Editing a nanobody against a C40 family peptidase

The surface this nanobody covers on its target, a C40 family peptidase from Enterobacterales, is made of helical stretches and neighbouring loops, and mixes hydrophobic side chains with polar ones. All structures and binding effects described here come from computation rather than measurement.

Target sequence: MNDDILTHAKRCTPAESCGYVVKTAFETVYLPCENISAEPGMYFRMSPEDYIRASFLGEVVALVHSHPGDGGQPYLSTVDRTLQIQSGLDWWLVSDERIHKFRCVPHLTGRQFEHGVTD

Starting nanobody: EVQLVESGGGLVQPGGSLRLSCTTSTSVSSLLLTGWYRQAPGKQRELVASIAINGFTNYADSMKGRFTISRDNARNTVFLEMNNLTTEDTAVYYCNAKLIRSRDSLDDYWGQGTQVTVSS

The two are predicted to dock like this:
């Protein structure tokens, strides 16, 4: 599974890779998805159809994306974090051929929405 | 600057239904996150439902099965369908939108709110 994630991220470079980790009745698998963003070197966007397909395969337990190249930061951007909170999923990030795992913490999720009104 | 205009609030009996609308001044399909919050008297503002740019929806646990968020990209409008309303749903409902300013910065926009009152 981890080799599939790293291989997909490398293949997509300089674009961001994206996909889902899905727990089936018998195994946990990586489902690679197309990045449909207009700026795939900076952002990722996934189709609703890919999420539906993943959810029919099993329990979606994580979203995976990559930060390619020398500018690849090993942490979630504000945009990423906002989408993570929205998704309610753990997010895994590929940076420098490593997988970094970020949990979606429900308490911080609710508190973060409460504080976002003060910009 | 994004302007948000809510409509559809009003008075309804318990068990009734309402549909709230939020019309945006920019393309709703380009907003990172659009959603509904509510604030009852003496309480903190709380999330009701949101819809992300990729179509994912999120609901507060107490709203699941009763409320539905959707969007109409052609009309630049986000809807909240509220069913089986109770007096505990009485609040001012606010539309919210988040627009990407940069990778690490968002602009956060709010409507003026629309009153929903559930009363026998």
């Amino acid at each position: 599974m981890n080799d599939d994630i790293l291989t997909h991220a490398k293949r997509c470079t300089p674009a961001e890779s994206c996909g889902y980790v899905v727990k089936t009745a018998f195994e946990t698998v990586y489902l690679p998805c197309e990045n449909i963003s207009a700026e795939p070197g900076m952002y990722f966007r996934m189709s609703p159809e890919d999420y539906i397909r993943a959810s029919f395969l099993g329990e979606v337990v994580a979203l995976v994306h990559s930060h390619p190249g020398d500018g690849g930061q090993p942490y979630l951007s504000t945009v990423d974090r906002t989408l993570q909170i929205q998704s309610g999923l753990d997010w895994w990030l590929v940076s420098d051929e490593r997988i970094h795992k970020f949990r979606c913490v429900p308490h911080l999720t609710g508190r973060q929405f409460e504080h976002g009104v003060t910009d | 600057e994004v302007q948000l205009v809510e409509s559809g609030g009003g008075l309804v009996q318990p068990g009734g239904s309402l549909r709230l609308s939020c019309t945006t001044s920019t393309s709703v399909s380009s907003l990172l996150l659009t959603g509904w919050y509510r604030q009852a008297p003496g309480k903190q503002r709380e999330l009701v439902a949101s819809i992300a740019i990729n179509g994912f929806t999120n609901y507060a646990d107490s709203m699941k099965g009763r409320f539905t968020i959707s969007r109409d990209n052609a009309r630049n409008t986000v809807f909240l369908e509220m069913n089986n309303l109770t007096t505990e749903d009485t609040a001012v409902y606010y539309c919210n939108a988040k627009l990407i300013r940069s990778r690490d910065s968002l602009d956060d926009y709010w409507g003026q709110g629309t009153q929903v009152t559930v009363s026998s």

Residues are numbered sequentially along each chain, not by an antibody scheme. Every edit is in the nanobody, and each mutant is compared with the template, the best design so far.

1. Q: Is L32I predicted to give a stronger binder, a weaker binder or no change? A: A weaker binder. Leu32 in CDR1 packs against target Val79, Thr82 and Leu83, whereas the mutant has no reliable binding pose. Isoleucine is just as hydrophobic but branches nearer the backbone, so shape probably matters on this patch. The starting design remains the template.

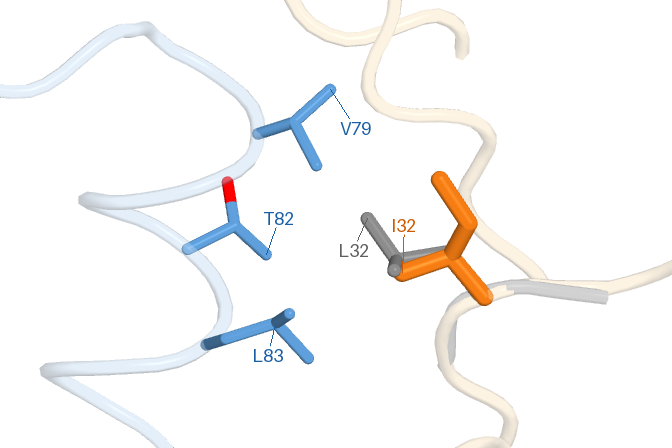
L32I overlaid on the template's pose near target Val79, Thr82 and Leu83, with the old side chain gray, the new one orange and target residues blue. Dashes in these pictures mark polar contacts in a single prediction; some don't hold up in repeat predictions, and the text doesn't count them.

2. Q: I51Q would impair recognition of the target. True? A: True, recognition is predicted to suffer. Ile51 in CDR2 only grazes target Gln86, yet with glutamine the model cannot place the nanobody confidently. So light a contact explains little; a hydrophobic residue here may instead support the loop. The edit is dropped.

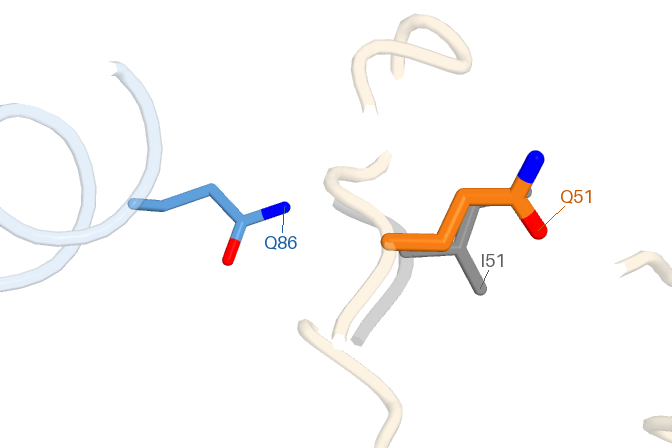
I51Q overlaid on the template's pose, beside target Gln86.

3. Q: Does F56V improve binding to the target? A: No, it is a predicted regression. Phe56 in CDR2 rests against target Tyr51 while its backbone hydrogen-bonds to target Gln86. Valine yields no dependable pose, perhaps because it is too short to reach the tyrosine. The template stands.

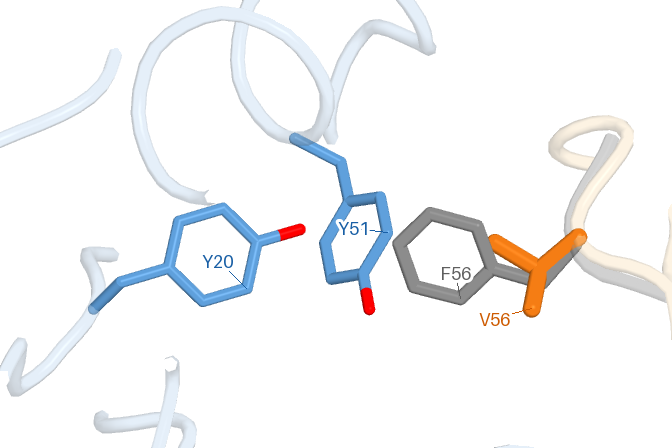
F56V overlaid on the template's pose, near target Tyr20 and Tyr51.

4. Q: Sort L32I+L33I+D108T into one of three bins: stronger binder, weaker binder or no change. A: Weaker binder, by prediction, and with an uncertain pose. In the template, Leu32 covers target Val79, Thr82 and Leu83, Leu33 lies against target Gln86, and Asp108 in CDR3 has no lasting contact. L32I is already harmful alone, so the other edits cannot be judged. None is kept.

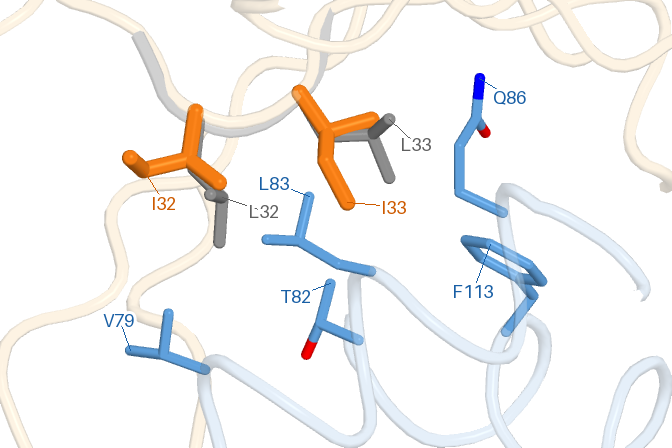
L32I and L33I overlaid on the template's pose, near target Val79, Thr82, Leu83 and Gln86.

5. Q: N54T+R103K+D108E would impair recognition. True? A: True, the prediction is worse and no convincing pose emerges. Asn54 in CDR2 only brushes target Met46 and Pro48, but Arg103 in CDR3 packs against target Ser77 and pairs backbone to backbone with target Val79. Lysine keeps the charge while losing arginine's flat guanidinium group. That might matter, though the edits cannot be separated, and all are discarded.

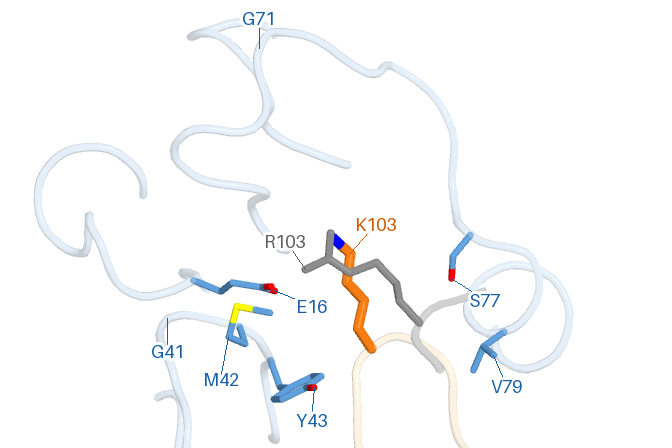
R103K with nearby target residues, including Tyr43, Ser77 and Val79.

6. Q: Is D108H an improvement in binding? A: No, a computed regression, with no trustworthy pose. Asp108 does not steadily touch the target, so contacts offer no explanation. Its carboxylate may help shape CDR3, and it stays.

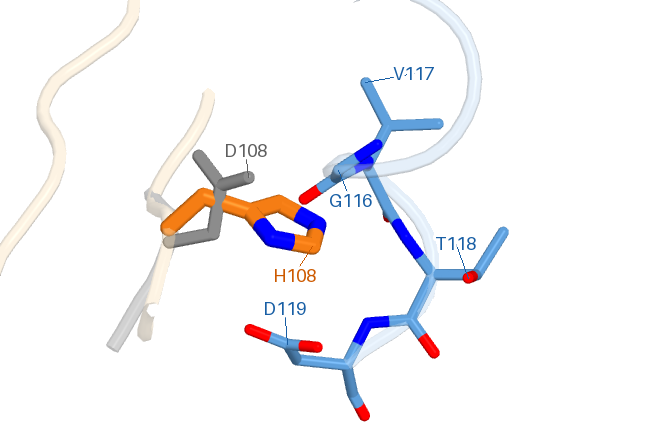
D108H overlaid on the template's pose, near target Gly116 to Asp119.

7. Q: Which bin fits D108Q: stronger, weaker or unchanged? A: A weaker predicted binder, again without a settled pose. Glutamine is polar but neutral and longer than aspartate. As with histidine, there is no steady contact to lose, which suggests an indirect role for Asp108. The template is unchanged.

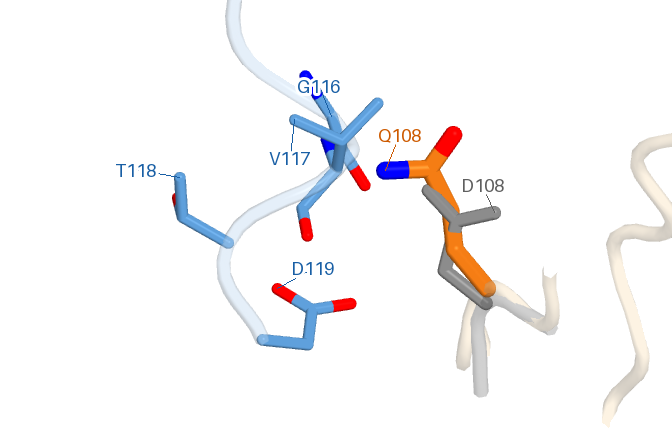
D108Q overlaid on the template's pose, near target Gly116 to Asp119.

8. Q: L32R+R103Y+S105T would impair recognition. True? A: True, impairment is predicted, and the pose becomes doubtful. The mutant puts a charge where Leu32 meets the largely hydrophobic patch of target Val79, Thr82 and Leu83, and a ring where Arg103 meets target Ser77 and Val79. Ser105 only skims target Thr78. Either of the first two edits could plausibly be responsible, but neither is isolated. The set is dropped.

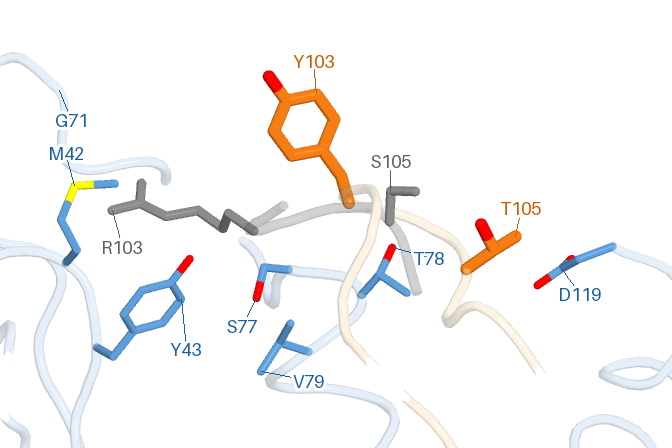
R103Y and S105T overlaid on the template's pose, near target Tyr43, Ser77, Thr78 and Val79.

9. Q: Does L106F represent an improvement in binding? A: Yes, a predicted improvement. Leu106 in CDR3 packs against target Thr78 and Thr82, while phenylalanine only grazes them, and the pose shifts. Ile53 now reaches target Leu83, and Phe56 reaches target Leu89. Arg103 trades its packing against target Ser77 for a hydrogen bond from its backbone, and the backbone of Asp104 loses its bond to target Thr78. The benefit seems to come from reseating the nanobody rather than from the ring's own contacts. This mutant becomes the template.

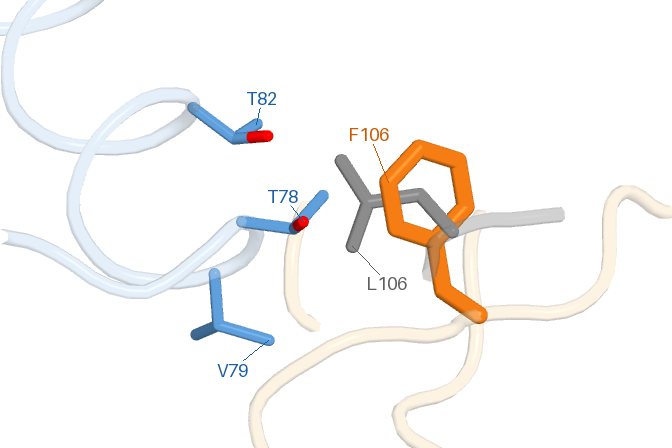
L106F beside target Thr78, Val79 and Thr82.

10. Q: Is I51L+A52N+N54L a stronger binder, a weaker binder or no different? A: A far stronger binder in the prediction. Ala52 merely packs against target Gln86; Asn52 also hydrogen-bonds to it, as one amide readily does to another, and reaches target Leu83. Asn54 hardly touches target Met46 and Leu83, whereas Leu54 lies against target Phe44, Arg45 and Met46, a stretch with nonpolar surface to bury. Leu51, like isoleucine, only brushes target Gln86, and Asn58 gains a hydrogen bond to that glutamine's backbone. No single edit can be credited, and all three enter the template.

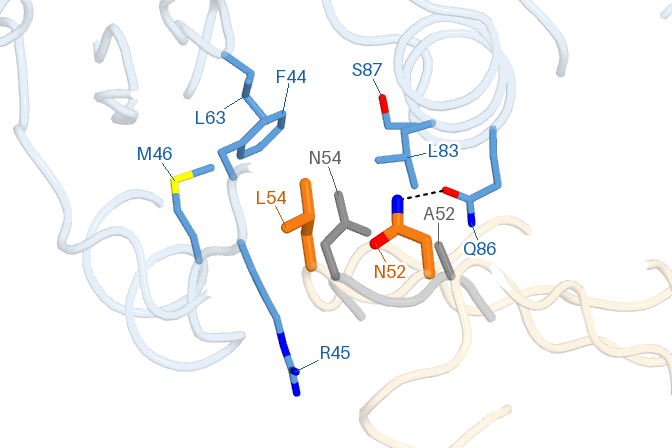
A52N and N54L among target residues including Phe44, Arg45, Met46, Leu83 and Gln86.

11. Q: R101E would impair recognition. True? A: True, and the predicted loss is large. Neither arginine nor glutamate at this CDR3 position holds a steady contact, although Asn58 loses its bond to the backbone of target Gln86. Contacts hardly account for such a drop; reversing the charge may disturb the loop or longer-range electrostatics. Arg101 stays.

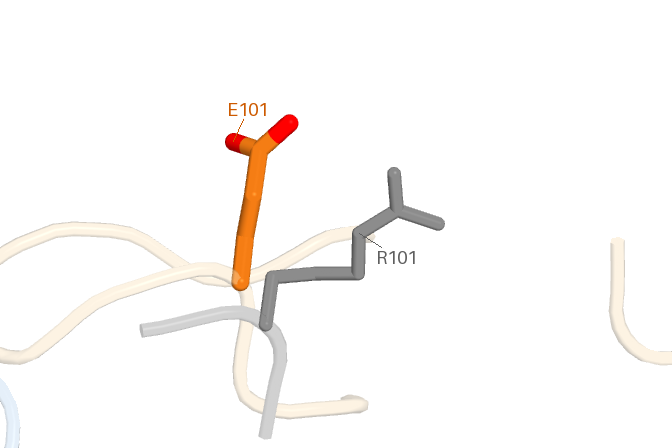
R101E, with no target residue close enough to be drawn.

12. Q: Does F56I improve binding? A: Yes, a computed improvement. In this template Phe56 touches target Tyr20, Tyr51, Ser87 and Leu89. Isoleucine keeps Tyr51, Ser87 and the backbone bond to target Gln86, while Asp104 gains packing against target Ser77. A ring is apparently unnecessary. Isoleucine may fit where the shorter valine falls short, though valine was tested before the rest of CDR2 changed. F56I joins the template.

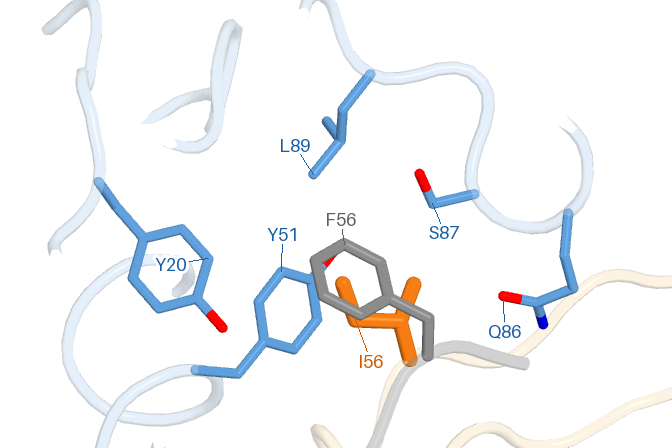
F56I among target Tyr20, Tyr51, Gln86, Ser87 and Leu89.

13. Q: Sort S29N: stronger binder, weaker binder or no change? A: Essentially no predicted change. Ser29 in CDR1 hydrogen-bonds to target Arg45 through its backbone, and Asn29 does the same, which probably explains why the side chain matters little. The template keeps serine.

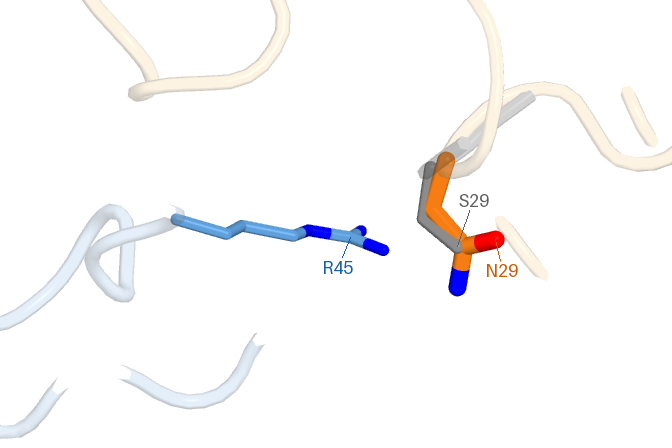
S29N beside target Arg45.

14. Q: D104F would impair recognition. True? A: True, it is predicted to be severely impaired. Asp104 in CDR3 packs against target Ser77, and its side chain hydrogen-bonds to the backbone of target Thr78. Phenylalanine cannot make that bond and is much bulkier, which likely explains why no credible pose is found. Aspartate is retained.

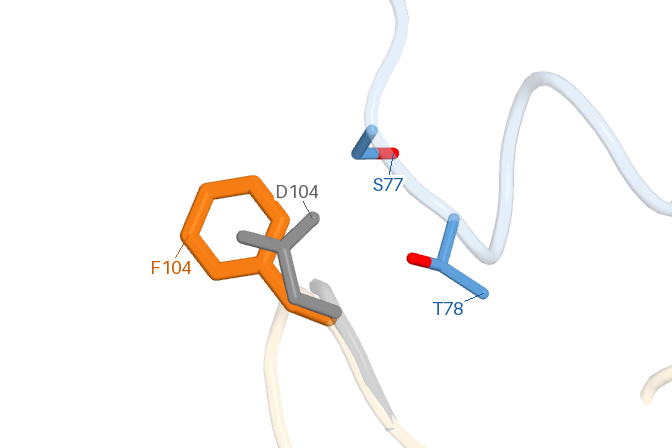
D104F overlaid on the template's pose, beside target Ser77 and Thr78.

15. Q: Is S102N an improvement in binding? A: No, predicted binding is neither better nor worse. Both side chains at this CDR3 position just skim target Tyr43 and Val79, so there seems little to gain or lose. The backbone of Asp104 regains a bond to target Thr78 without evident benefit, and the edit is not adopted.

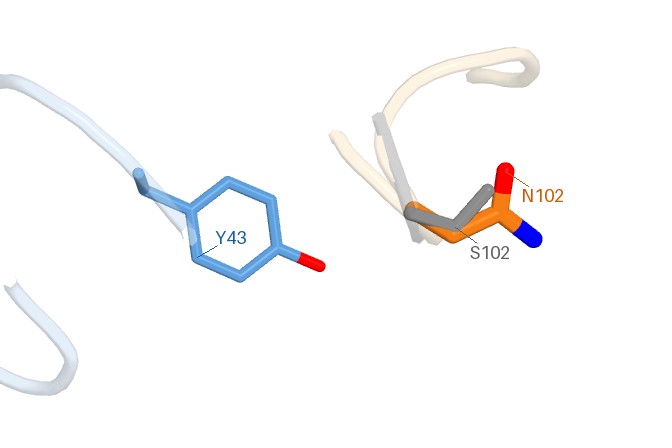
S102N beside target Tyr43.

16. Q: Where does R103S belong: stronger, weaker or unchanged? A: Far weaker by prediction, with no reliable pose. Arg103 packs against target Tyr43, while its backbone bonds to target Ser77 and to the backbone of target Thr78 and Val79. Serine could in principle keep those bonds, so arginine's long, flat-tipped side chain probably holds the segment in place. The earlier mutants carrying lysine or tyrosine here are consistent with this. Arg103 remains.

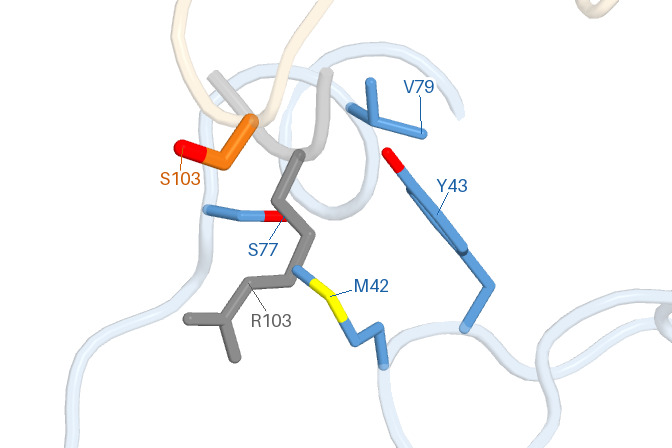
R103S overlaid on the template's pose, near target Met42, Tyr43, Ser77 and Val79.

17. Q: R101P would impair recognition. True? A: True, the model predicts a large loss and cannot settle on a pose. Arg101 makes only a glancing contact with target Tyr43. Proline restricts the backbone, but since glutamate also does badly, arginine itself may help organise CDR3. The template stands.

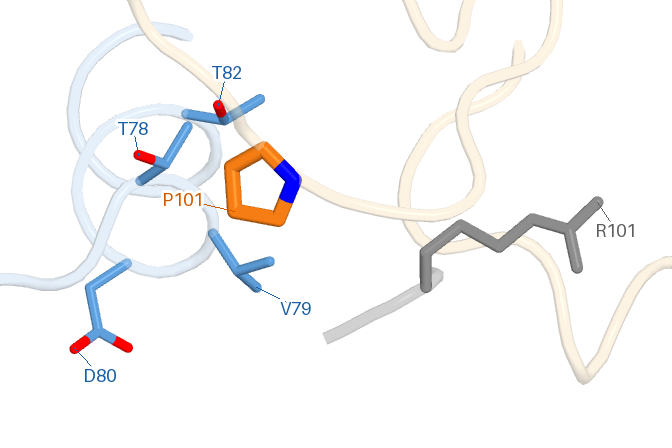
R101P overlaid on the template's pose, near target Thr78, Val79, Asp80 and Thr82.

18. Q: Does L33S improve binding? A: No, predicted binding stays about level. Leu33 in CDR1 packs against target Gln86, whereas serine hydrogen-bonds to it. Ser50 and Asn52 lose their bonds to that glutamine, and Leu32 loses target Val79. In return, Asn52 bonds to target Ser87, and Leu54 reaches target Leu63 and Leu83. The gains and losses appear to cancel, and Leu33 is kept.

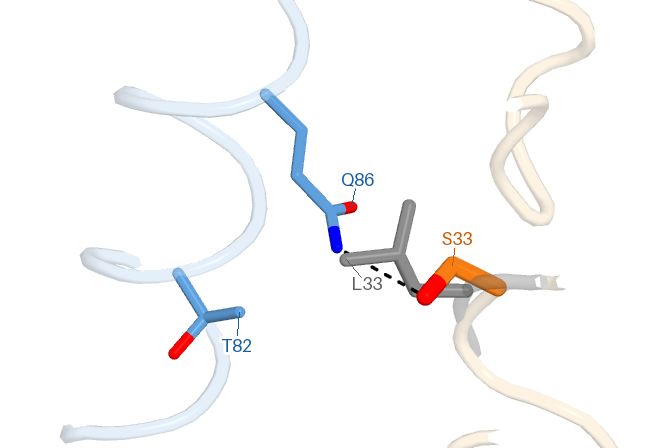
L33S beside target Thr82 and Gln86.

The best design overall is mutant 12, carrying I51L+A52N+N54L+F56I+L106F. It has a confidently modelled interface and is predicted to bind far better than the starting nanobody.

Final nanobody: EVQLVESGGGLVQPGGSLRLSCTTSTSVSSLLLTGWYRQAPGKQRELVASLNILGITNYADSMKGRFTISRDNARNTVFLEMNNLTTEDTAVYYCNAKLIRSRDSFDDYWGQGTQVTVSS

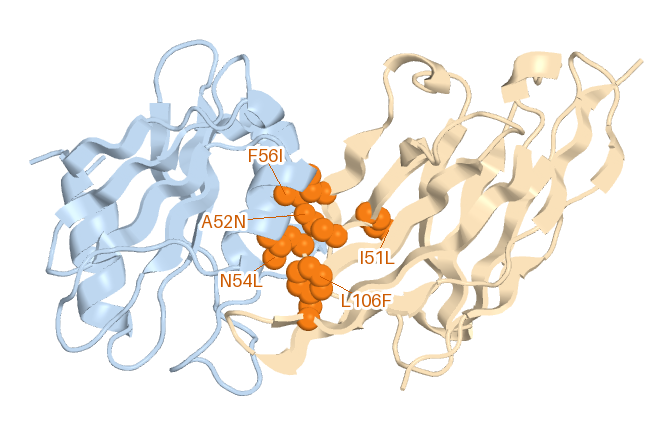
The final complex, with the target pale blue, the nanobody pale orange and side chains that differ from the start as orange spheres.

The predictions favor a binder that surrounds target Gln86 with hydrogen-bonding partners, here Ser50, Asn52, Asn58 and the backbone of Ile56. Around this polar centre they favor well-fitted hydrophobic side chains: Leu32 on target Val79, Thr82 and Leu83, Leu54 on target Phe44 and Met46, Ile56 on target Tyr51 and Ser87, and Phe106 by target Thr82. The support for Asn52 and Leu54 comes only from their joint test with Leu51. In CDR3, they favor a long arginine at 103 against target Tyr43 and a short, hydrogen-bonding aspartate at 104, together gripping target Ser77 to Val79.

Nanobody positions 29, 33 and 102 tolerate the small polar replacements tried. The predictions argue against isoleucine at 32, glutamine at 51, valine at 56, shortening Arg103 to serine and placing a bulky ring at 104. They also favor leaving Arg101 and Asp108 alone, even though neither makes much contact with the target.